The target was a scabin-related ADP-ribosyltransferase from Pseudomonadota, or possibly one domain of it. Its binding site lay across several strands, the neighbouring loops and the edge of a helix.

Target sequence: MLGRGNLYQFAPNAQSWVDVLGLCNTTFRGDTRGPNIIFKIGFKPKGSSGDLLLHAKDNNIPPSNFVSTSKSREVTEQFETQFGTSDGFVYAIKSRNGIDVNATLGSKSPYPHEAEIAIPNGVSSQDILGATPISKDGKLANYSIINLNRRR

Starting minibinder, 85 residues: MSEELRERIAKASEEYLSKVEGEPVKLINPEPLDPDLVYFSAEFGDEPNNQVLIELTPDDEVEIYVFHPDGKFAEYEPFKASDVQ

Computed backbone of the complex, before any changes:
């Protein structure tokens, strides 16, 4: 049984195949900026607000110290193009010190389906594993770009 | 890590992935990216063009990440490098 691809999209058992939502600390973020920028500079927060609830409601009012990621790759694919307005990339990230928004906010979490992991102080380029191009129609490319800038 | 350790880790990772996937996994064309990070192309059964990233952490754990040719991503439970033969 394959745990990947068009025919097999599930783990055969918990120890044999780990979805990024389970035992792993990997999360995902979509962005229209390409690896030539993101693998160099990472993802920077837009501001300094530490208010997680306001961040989860609207990341721009006020701009927060968190960078949004998701445990769900499918959710990230939906956000990357801001509902299909432009091509972009889905980044796979080793999340350090991420805050599980749903676990923290409980019933006050405004968008629990987003499975958000909020990363304080941004995401270092050294924590970015790779990027998968995605079209504005939500179709993933059949290849990924590995972050070779980690080879130091 | 030394080239000898890297080769032992690669073989162990290949065996682990084969067991977990339930089909042969072959790691090919190794490209060391830094002392503790190696990139491979891989065949998962009959499917070529998988990309595998293997990292030895400071905590003596071998982390394995796979980018599949359909654009999907997988992360595997790490194992201790000290358990590698």
């Amino acid at each position: 049984m394959l745990g990947r691809g068009n025919l097999y999209q599930f783990a055969p058992n918990a120890q044999s195949w780990v979805d990024v939502l389970g035992l792993c600390n990997t999360t995902f973020r979509g962005d229209t900026r390409g690896p030539n920028i993101i693998f160099k500079i990472g993802f920077k927060p837009k501001g300094s607000s530490g208010d997680l609830l306001l961040h989860a409601k609207d990341n721009n009012i006020p701009p927060s110290n968190f960078v949004s990621t998701s445990k769900s790759r499918e959710v990230t694919e939906q956000f990357e193009t801001q509902f299909g307005t432009s091509d972009g990339f889905v980044y796979a990230i080793k999340s350090r010190n991420g805050i599980d928004v749903n676990a923290t906010l409980g019933s006050k979490s405004p968008y629990p389906h987003e499975a958000e992991i909020a990363i304080p102080n941004g995401v270092s380029s050294q924590d970015i594993l790779g990027a998968t191009p995605i079209s504005k129609d939500g179709k993933l490319a059949n290849y990924s770009i590995i972050n070779l800038n980690r080879r130091r | 890590m030394s080239e000898e350790l890297r080769e032992r880790i690669a073989k162990a990772s290949e065996e682990y992935l084969s067991k977990v996937e339930g089909e042969p996994v072959k790691l090919i064309n190794p490209e060391p990216l830094d002392p503790d990070l190696v990139y491979f192309s891989a065949e998962f059964g009959d499917e070529p063009n998988n990309q595998v990233l293997i990292e030895l952490t400071p905590d003596d754990e071998v982390e394995i990440y796979v980018f599949h040719p359909d654009g999907k991503f997988a992360e595997y439970e790490p194992f201790k490098a000290s358990d590698v033969q």

Nothing was measured in a lab, so every structure and outcome here is a computed prediction. Each mutation was made in the binder and compared with the parent sequence, meaning the best design at that point.

## Trial 1: phenylalanine 73 to glutamate

Phe73, on the binder's fourth strand, packed against the target's Thr26, Phe28, Arg73, Ala92 and Leu129. Glutamate was predicted to be very harmful, and no reliable binding pose emerged. A charged carboxylate probably could not replace a ring on this largely nonpolar patch, even with an arginine nearby.

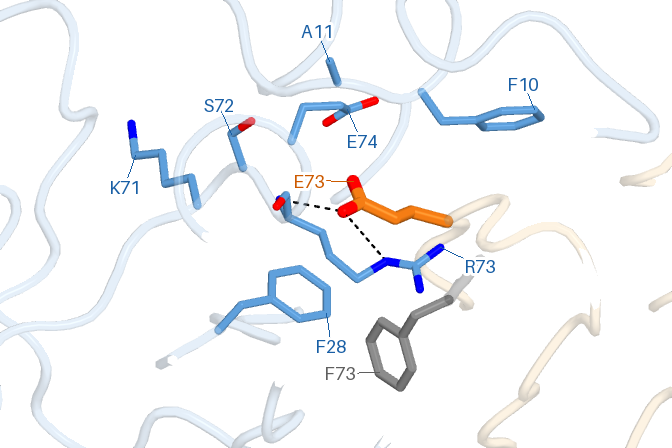
Phenylalanine 73 to glutamate near the target's Phe28 and Arg73, with the old side chain gray, the new one orange and target residues blue. In every panel, a dashed line is a polar contact in that particular model; the text follows the consensus of the predictions, so the two can differ.

## Trial 2: asparagine 50 to isoleucine

Asn50, on the binder's second strand, had no consistent target contact. The mutation was predicted to be harmful and left the placement of the binder uncertain. No lost contact explained this, though asparagine may have supported the local backbone shape.

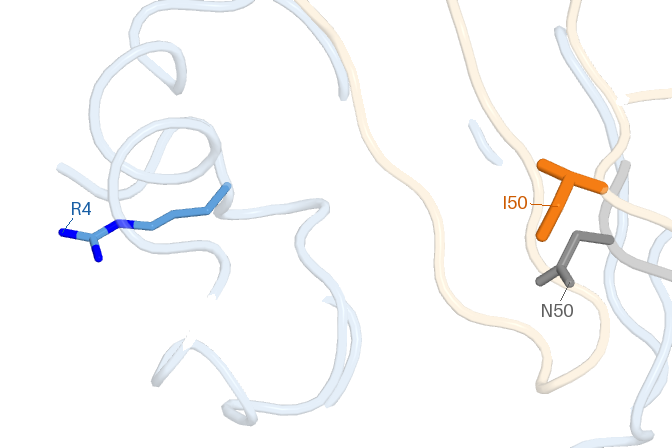
Asparagine 50 to isoleucine, with the target's Arg4.

## Trial 3: phenylalanine 73 to tryptophan

This mutation enlarged the ring lying against the target's Thr26, Phe28, Arg73, Ala92 and Leu129. The prediction was strongly harmful, with no trustworthy pose. Since tryptophan is also aromatic, the patch seemed to demand a particular size and shape too.

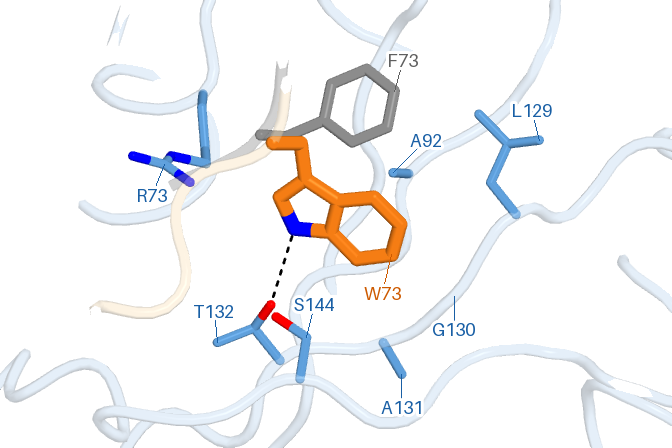
Phenylalanine 73 to tryptophan, with the target's Arg73, Ala92 and Leu129.

## Trial 4: phenylalanine 44 to valine

Phe44, on the binder's first strand, made no lasting contact with the target. Valine was predicted to be harmless but was not kept. The pose moved, yet the position stayed off the interface, where a smaller hydrophobic group apparently sufficed.

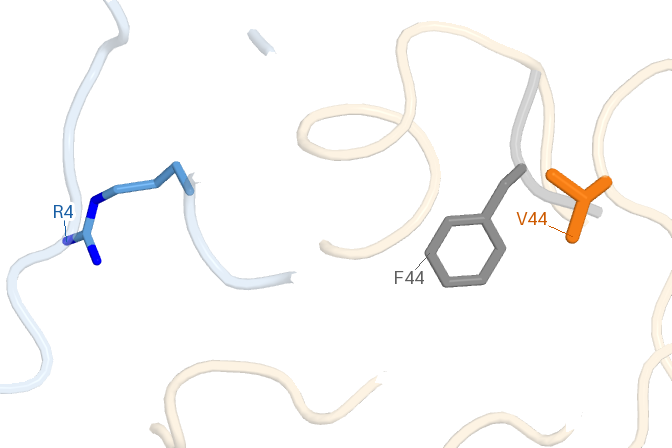
Phenylalanine 44 to valine, with the target's Arg4.

## Trial 5: proline 69 to alanine

Pro69, in a binder loop, only grazed the target's Ala141, Asn142 and Tyr143. Alanine was predicted to be helpful and entered the parent sequence. The binder shifted, with Ala69 still just brushing Asn142 and Tyr143. With no new packing there, the gain may have come from freeing the loop from proline's rigid ring.

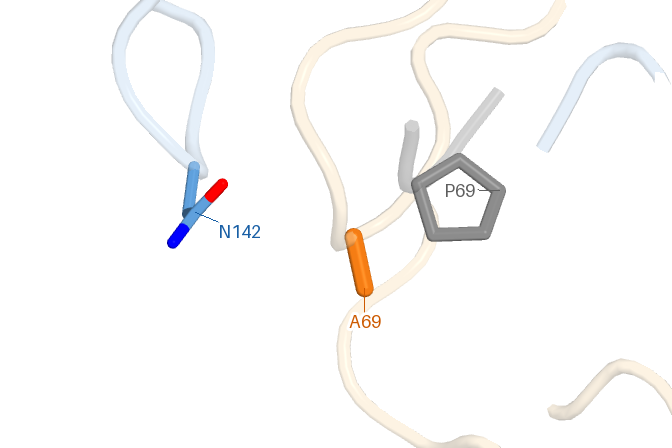
Proline 69 to alanine, with the target's Asn142.

## Trial 6: phenylalanine 67 to tryptophan

Phe67, on the binder's third strand, rested on the target's Ala92, Leu129, Gly130, Ser144 and Ile146. This substitution was predicted to be harmful. Tryptophan lost Ala92 but kept the rest, and the pose shifted, bringing the binder's Gln51 against Ser144. The larger ring probably sat less well in the shallow hollow over Ala92 and Gly130.

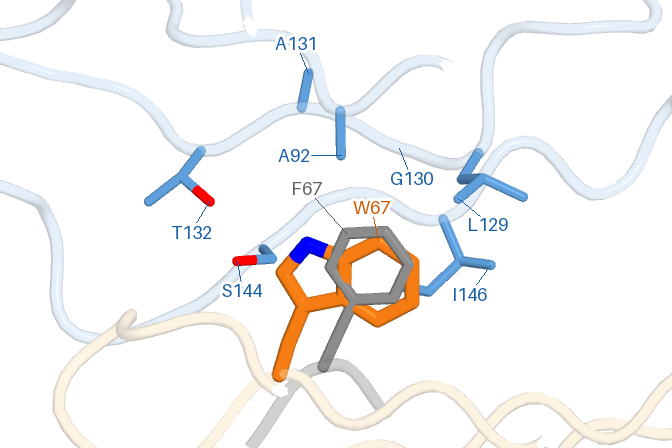
Phenylalanine 67 to tryptophan, with the target's Ala92, Leu129, Gly130, Ser144 and Ile146.

## Trial 7: proline 35 to glutamate

The binder's Pro35 lay in a loop with no regular target contact. Glutamate came out as neutral in the prediction and was set aside. It too stayed clear of the target, probably leaving its charge in solvent. Elsewhere, the binder's Glu75 gained packing on the target's Cys24 and a hydrogen bond to the Asn25 backbone, without net benefit.

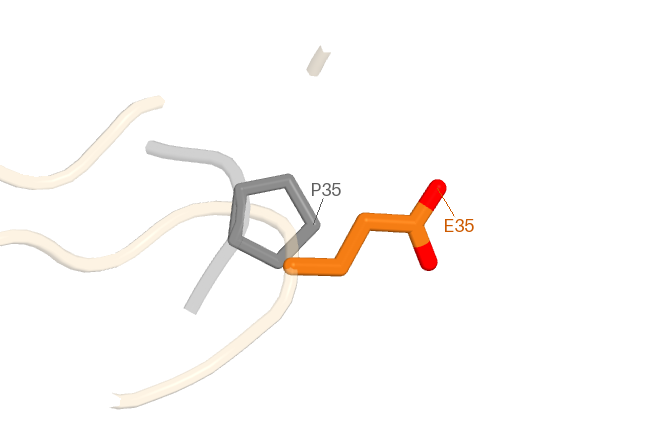
Proline 35 to glutamate, with no target residue near enough to draw.

## Trial 8: glutamate 31 to arginine

Glu31, another binder loop residue, had no stable partner on the target. Reversing its charge was predicted to be harmless, and the parent sequence stood. The pose changed and arginine skimmed the target's Leu148, suggesting that charge mattered little here at this stage.

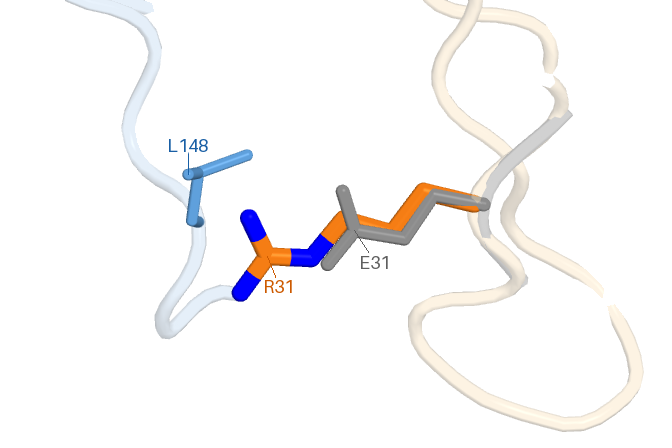
Glutamate 31 to arginine near the target's Leu148, with the old binder laid onto the new pose.

## Trial 9: valine 38 to threonine

Val38, in the loop before the binder's first strand, did not consistently reach the target. Threonine was predicted to be very helpful and was carried forward.

Thr38 itself only brushed the target's Arg152, but the binder settled differently. Its Glu31 and Pro32 took over from Leu33 in packing on the target's Leu148, and its Tyr39 gained a hydrogen bond to the Leu148 backbone. Tyr39 and Gln51 both gave up packing on the target's Ile146. Swapping a methyl for a hydroxyl probably acted indirectly, favoring a loop arrangement better matched to the target's C-terminal stretch.

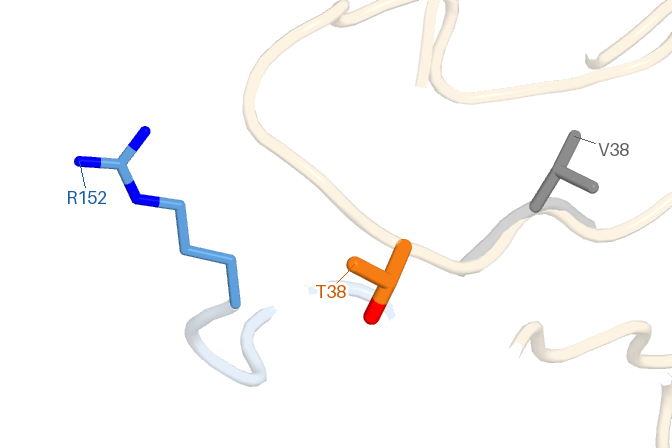
Valine 38 to threonine near the target's Arg152, with the old binder laid onto the new pose.

## Trial 10: alanine 74 to threonine

Ala74, on the binder's fourth strand, made glancing contact with the target's Ser16. Threonine was predicted to make little difference and was not adopted. The faint contact disappeared, so it had probably contributed little.

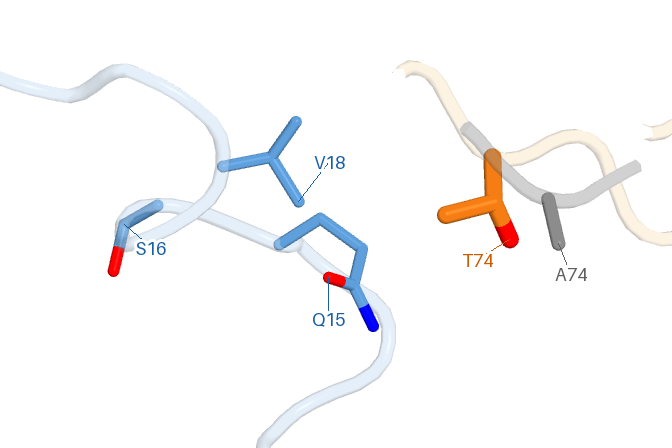
Alanine 74 to threonine, with the target's Gln15, Ser16 and Val18.

## Trial 11: leucine 56 to valine

Leu56, on the binder's second strand, had no persistent target contact. The shorter side chain was predicted to be harmless, leaving the parent sequence unchanged. Valine also stayed off the target and, being hydrophobic and well suited to strands, presumably preserved the fold.

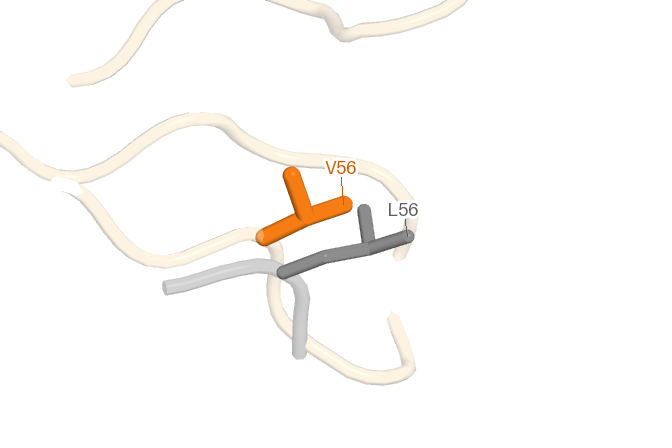
Leucine 56 to valine, with no target residue within drawing range.

## Trial 12: alanine 69 to threonine

The binder's Ala69 now lightly touched the target's Ala141 and Asn142. Threonine had a neutral predicted effect, so alanine stayed. The same light contacts remained, which fitted the idea that removing proline had mattered more than the choice of replacement.

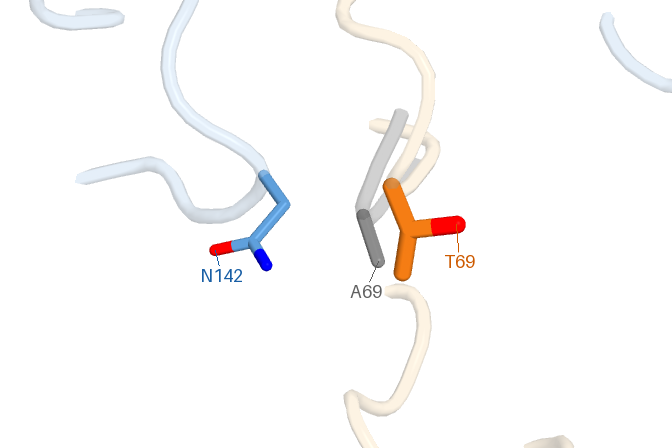
Alanine 69 to threonine, with the target's Asn142.

## Trial 13: phenylalanine 73 to asparagine

In the current parent sequence, Phe73 packed on the target's Thr26, Phe28, Arg73 and Ala92. Asparagine was predicted to be severely harmful, and the model found no dependable pose. With charged, larger aromatic and small polar replacements all faring badly, the patch appeared to need both the nonpolar face and the dimensions of phenylalanine.

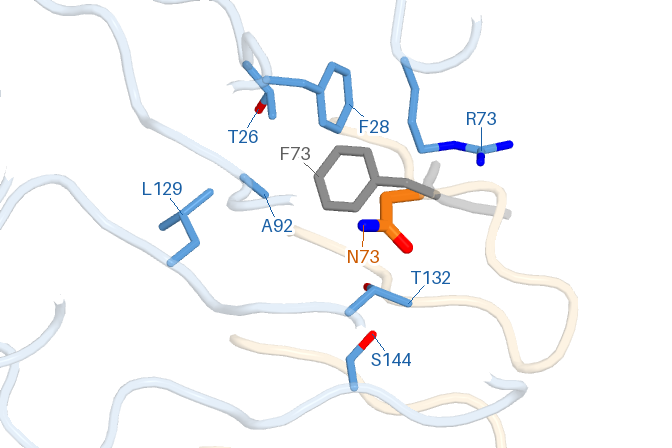
Phenylalanine 73 to asparagine, with the target's Thr26, Phe28, Arg73 and Ala92.

## Trial 14: valine 20 to isoleucine

Val20, in the binder's first helix, had packed on the target's Trp17 at the start but no longer held any contact. The prediction for isoleucine was neutral, and valine remained. The extra carbon did not bring back a contact.

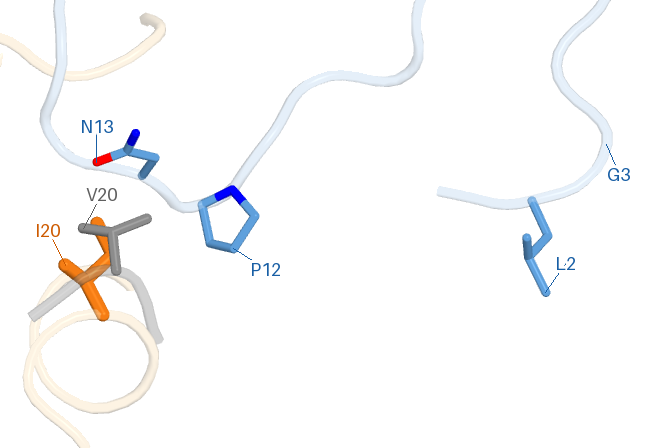
Valine 20 to isoleucine, with the target's Leu2, Gly3, Pro12 and Asn13.

## Trial 15: glutamate 77 to glutamine

Glu77, in the loop after the binder's fourth strand, only just reached the target's Leu23. Glutamine was predicted to be helpful and joined the parent sequence. It packed properly against Leu23, probably because a neutral amide is easier to place beside a hydrophobic side chain than a carboxylate is.

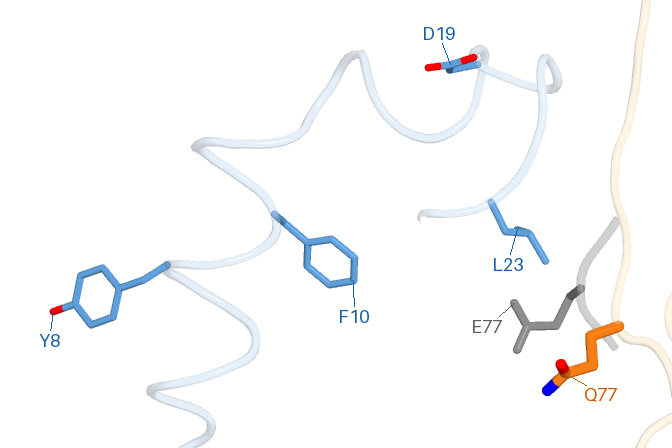
Glutamate 77 to glutamine, with the target's Tyr8, Phe10, Asp19 and Leu23.

## Trial 16: leucine 53 to valine

Leu53, on the binder's second strand, packed on the target's Leu129 and Ile146. Shortening it was predicted to be harmless, though it was not retained. Valine held Ile146 but lost Leu129. The binder's Pro32 also came off the target's Leu148, while its Glu75 gained a hydrogen bond to the Thr26 backbone. A smaller aliphatic group seemed adequate, perhaps because the binder's Tyr65 and Phe67 also covered Leu129.

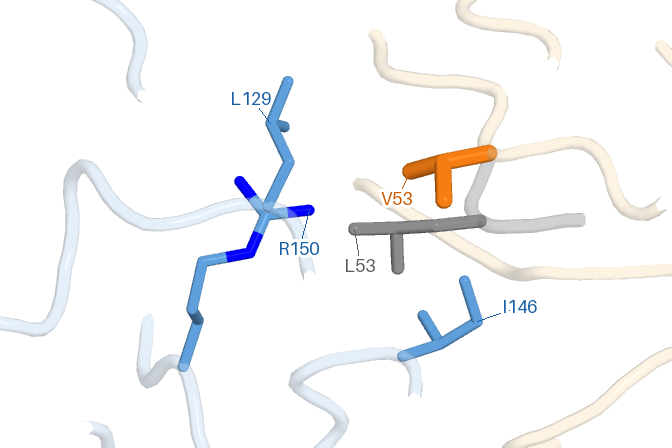
Leucine 53 to valine, with the target's Leu129, Ile146 and Arg150.

## Trial 17: glutamate 31 to serine

Since trial 9, the binder's Glu31 had packed on the target's Leu148. Serine was predicted to be highly harmful. It made no steady contact, and as the pose moved, the binder's Pro32 left Leu148 and Tyr39 lost its hydrogen bonds to the target's Leu148 and Arg150 backbone.

Contacts from the starting design returned, with the binder's Leu33 on Leu148, Leu37 on Arg150 and Tyr39 on Ile146. Glutamate's longer side chain had probably helped hold the newer arrangement. Arginine, tolerated earlier, is also long, but it was tried only before that arrangement arose.

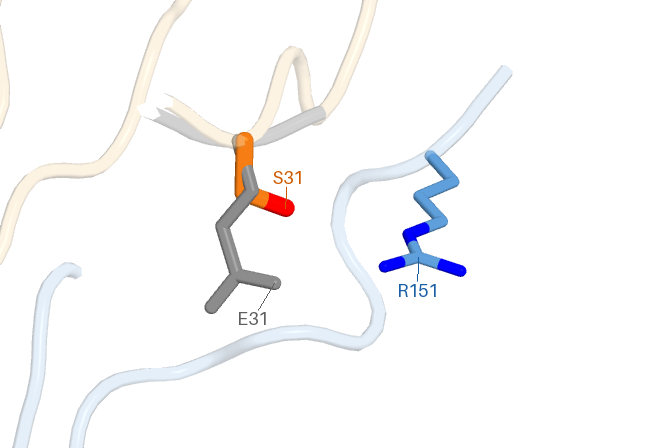
Glutamate 31 to serine near the target's Arg151, with the old binder laid onto the new pose.

## Trial 18: aspartate 36 to glutamate

Asp36, in the same binder loop, had no settled target contact. Lengthening it was predicted to be neither helpful nor harmful, and aspartate was kept. Glutamate grazed the target's Arg151, apparently too loosely for the opposite charges to matter.

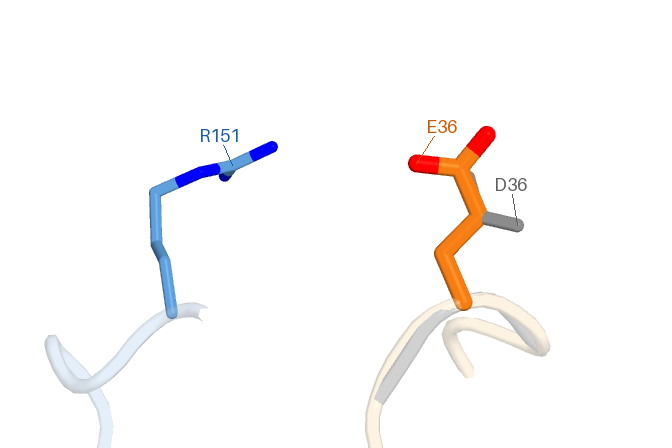
Aspartate 36 to glutamate near the target's Arg151, with the old binder laid onto the new pose.

## Trial 19: glutamate 75 to arginine

Glu75, on the binder's fourth strand, packed on the target's Leu23 and hydrogen-bonded to Thr26. Arginine was predicted to be harmless but was not taken forward. It merely brushed the target's Cys24 and Thr26, and the binder's Tyr65 stopped packing on the target's Lys94. These contacts therefore seemed individually modest.

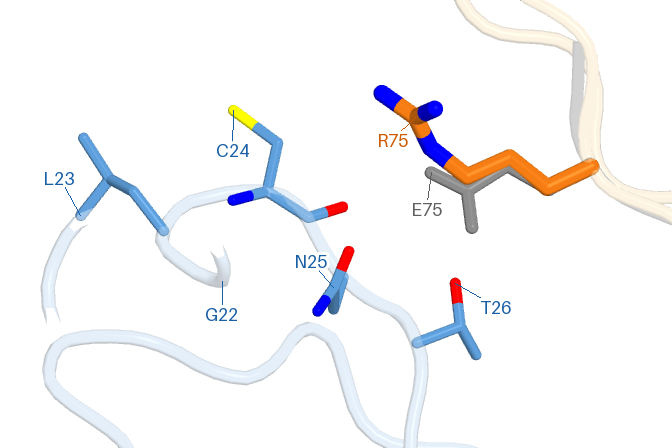
Glutamate 75 to arginine, with the target's Leu23, Cys24 and Thr26.

## The best design

The best design combined proline 69 to alanine, valine 38 to threonine and glutamate 77 to glutamine. It was predicted to be far better than the start, with a confidently modelled interface.

Final sequence: MSEELRERIAKASEEYLSKVEGEPVKLINPEPLDPDLTYFSAEFGDEPNNQVLIELTPDDEVEIYVFHADGKFAEYQPFKASDVQ

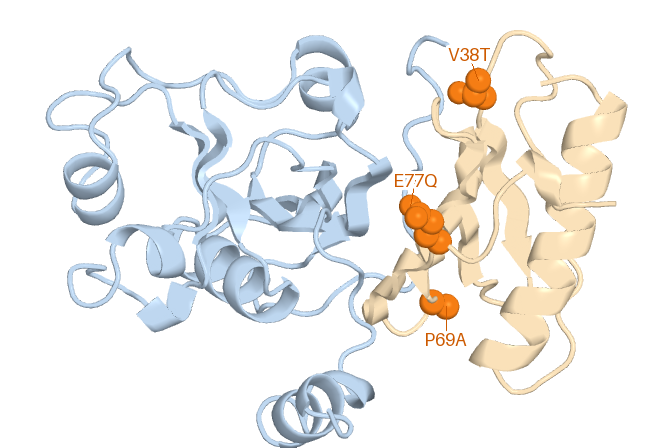
The whole final complex, with the target pale blue, the binder pale orange and side chains that differ from the start as orange spheres.

## What the target wants

The predictions favored phenylalanine at binder positions 73 and 67, the former against the target's Thr26, Phe28, Arg73 and Ala92, the latter over Ala92, Leu129, Gly130, Ser144 and Ile146. Beside them, position 53 accepted leucine or valine against the target's Ile146.

Polar contacts surrounded this core. The binder's Glu55 formed salt bridges with the target's Lys94 and Arg150, and Glu63 with Lys94. The binder's Gln51 hydrogen-bonded to the target's Ser144 backbone, and its Gly71 backbone to the target's Arg73. None of these positions was mutated, so their importance remained untested.

At the edges, the predictions favored Thr38 together with the long side chain of Glu31, an arrangement that put the binder's Pro32 and Tyr39 against the target's Leu148. They also preferred neutral glutamine at binder position 77, beside the target's Leu23, and alanine or threonine over proline at 69. The changes they argued against were tryptophan at 67 or 73, charged or small polar residues at 73, isoleucine at 50, and serine at 31 once that loop had engaged the target.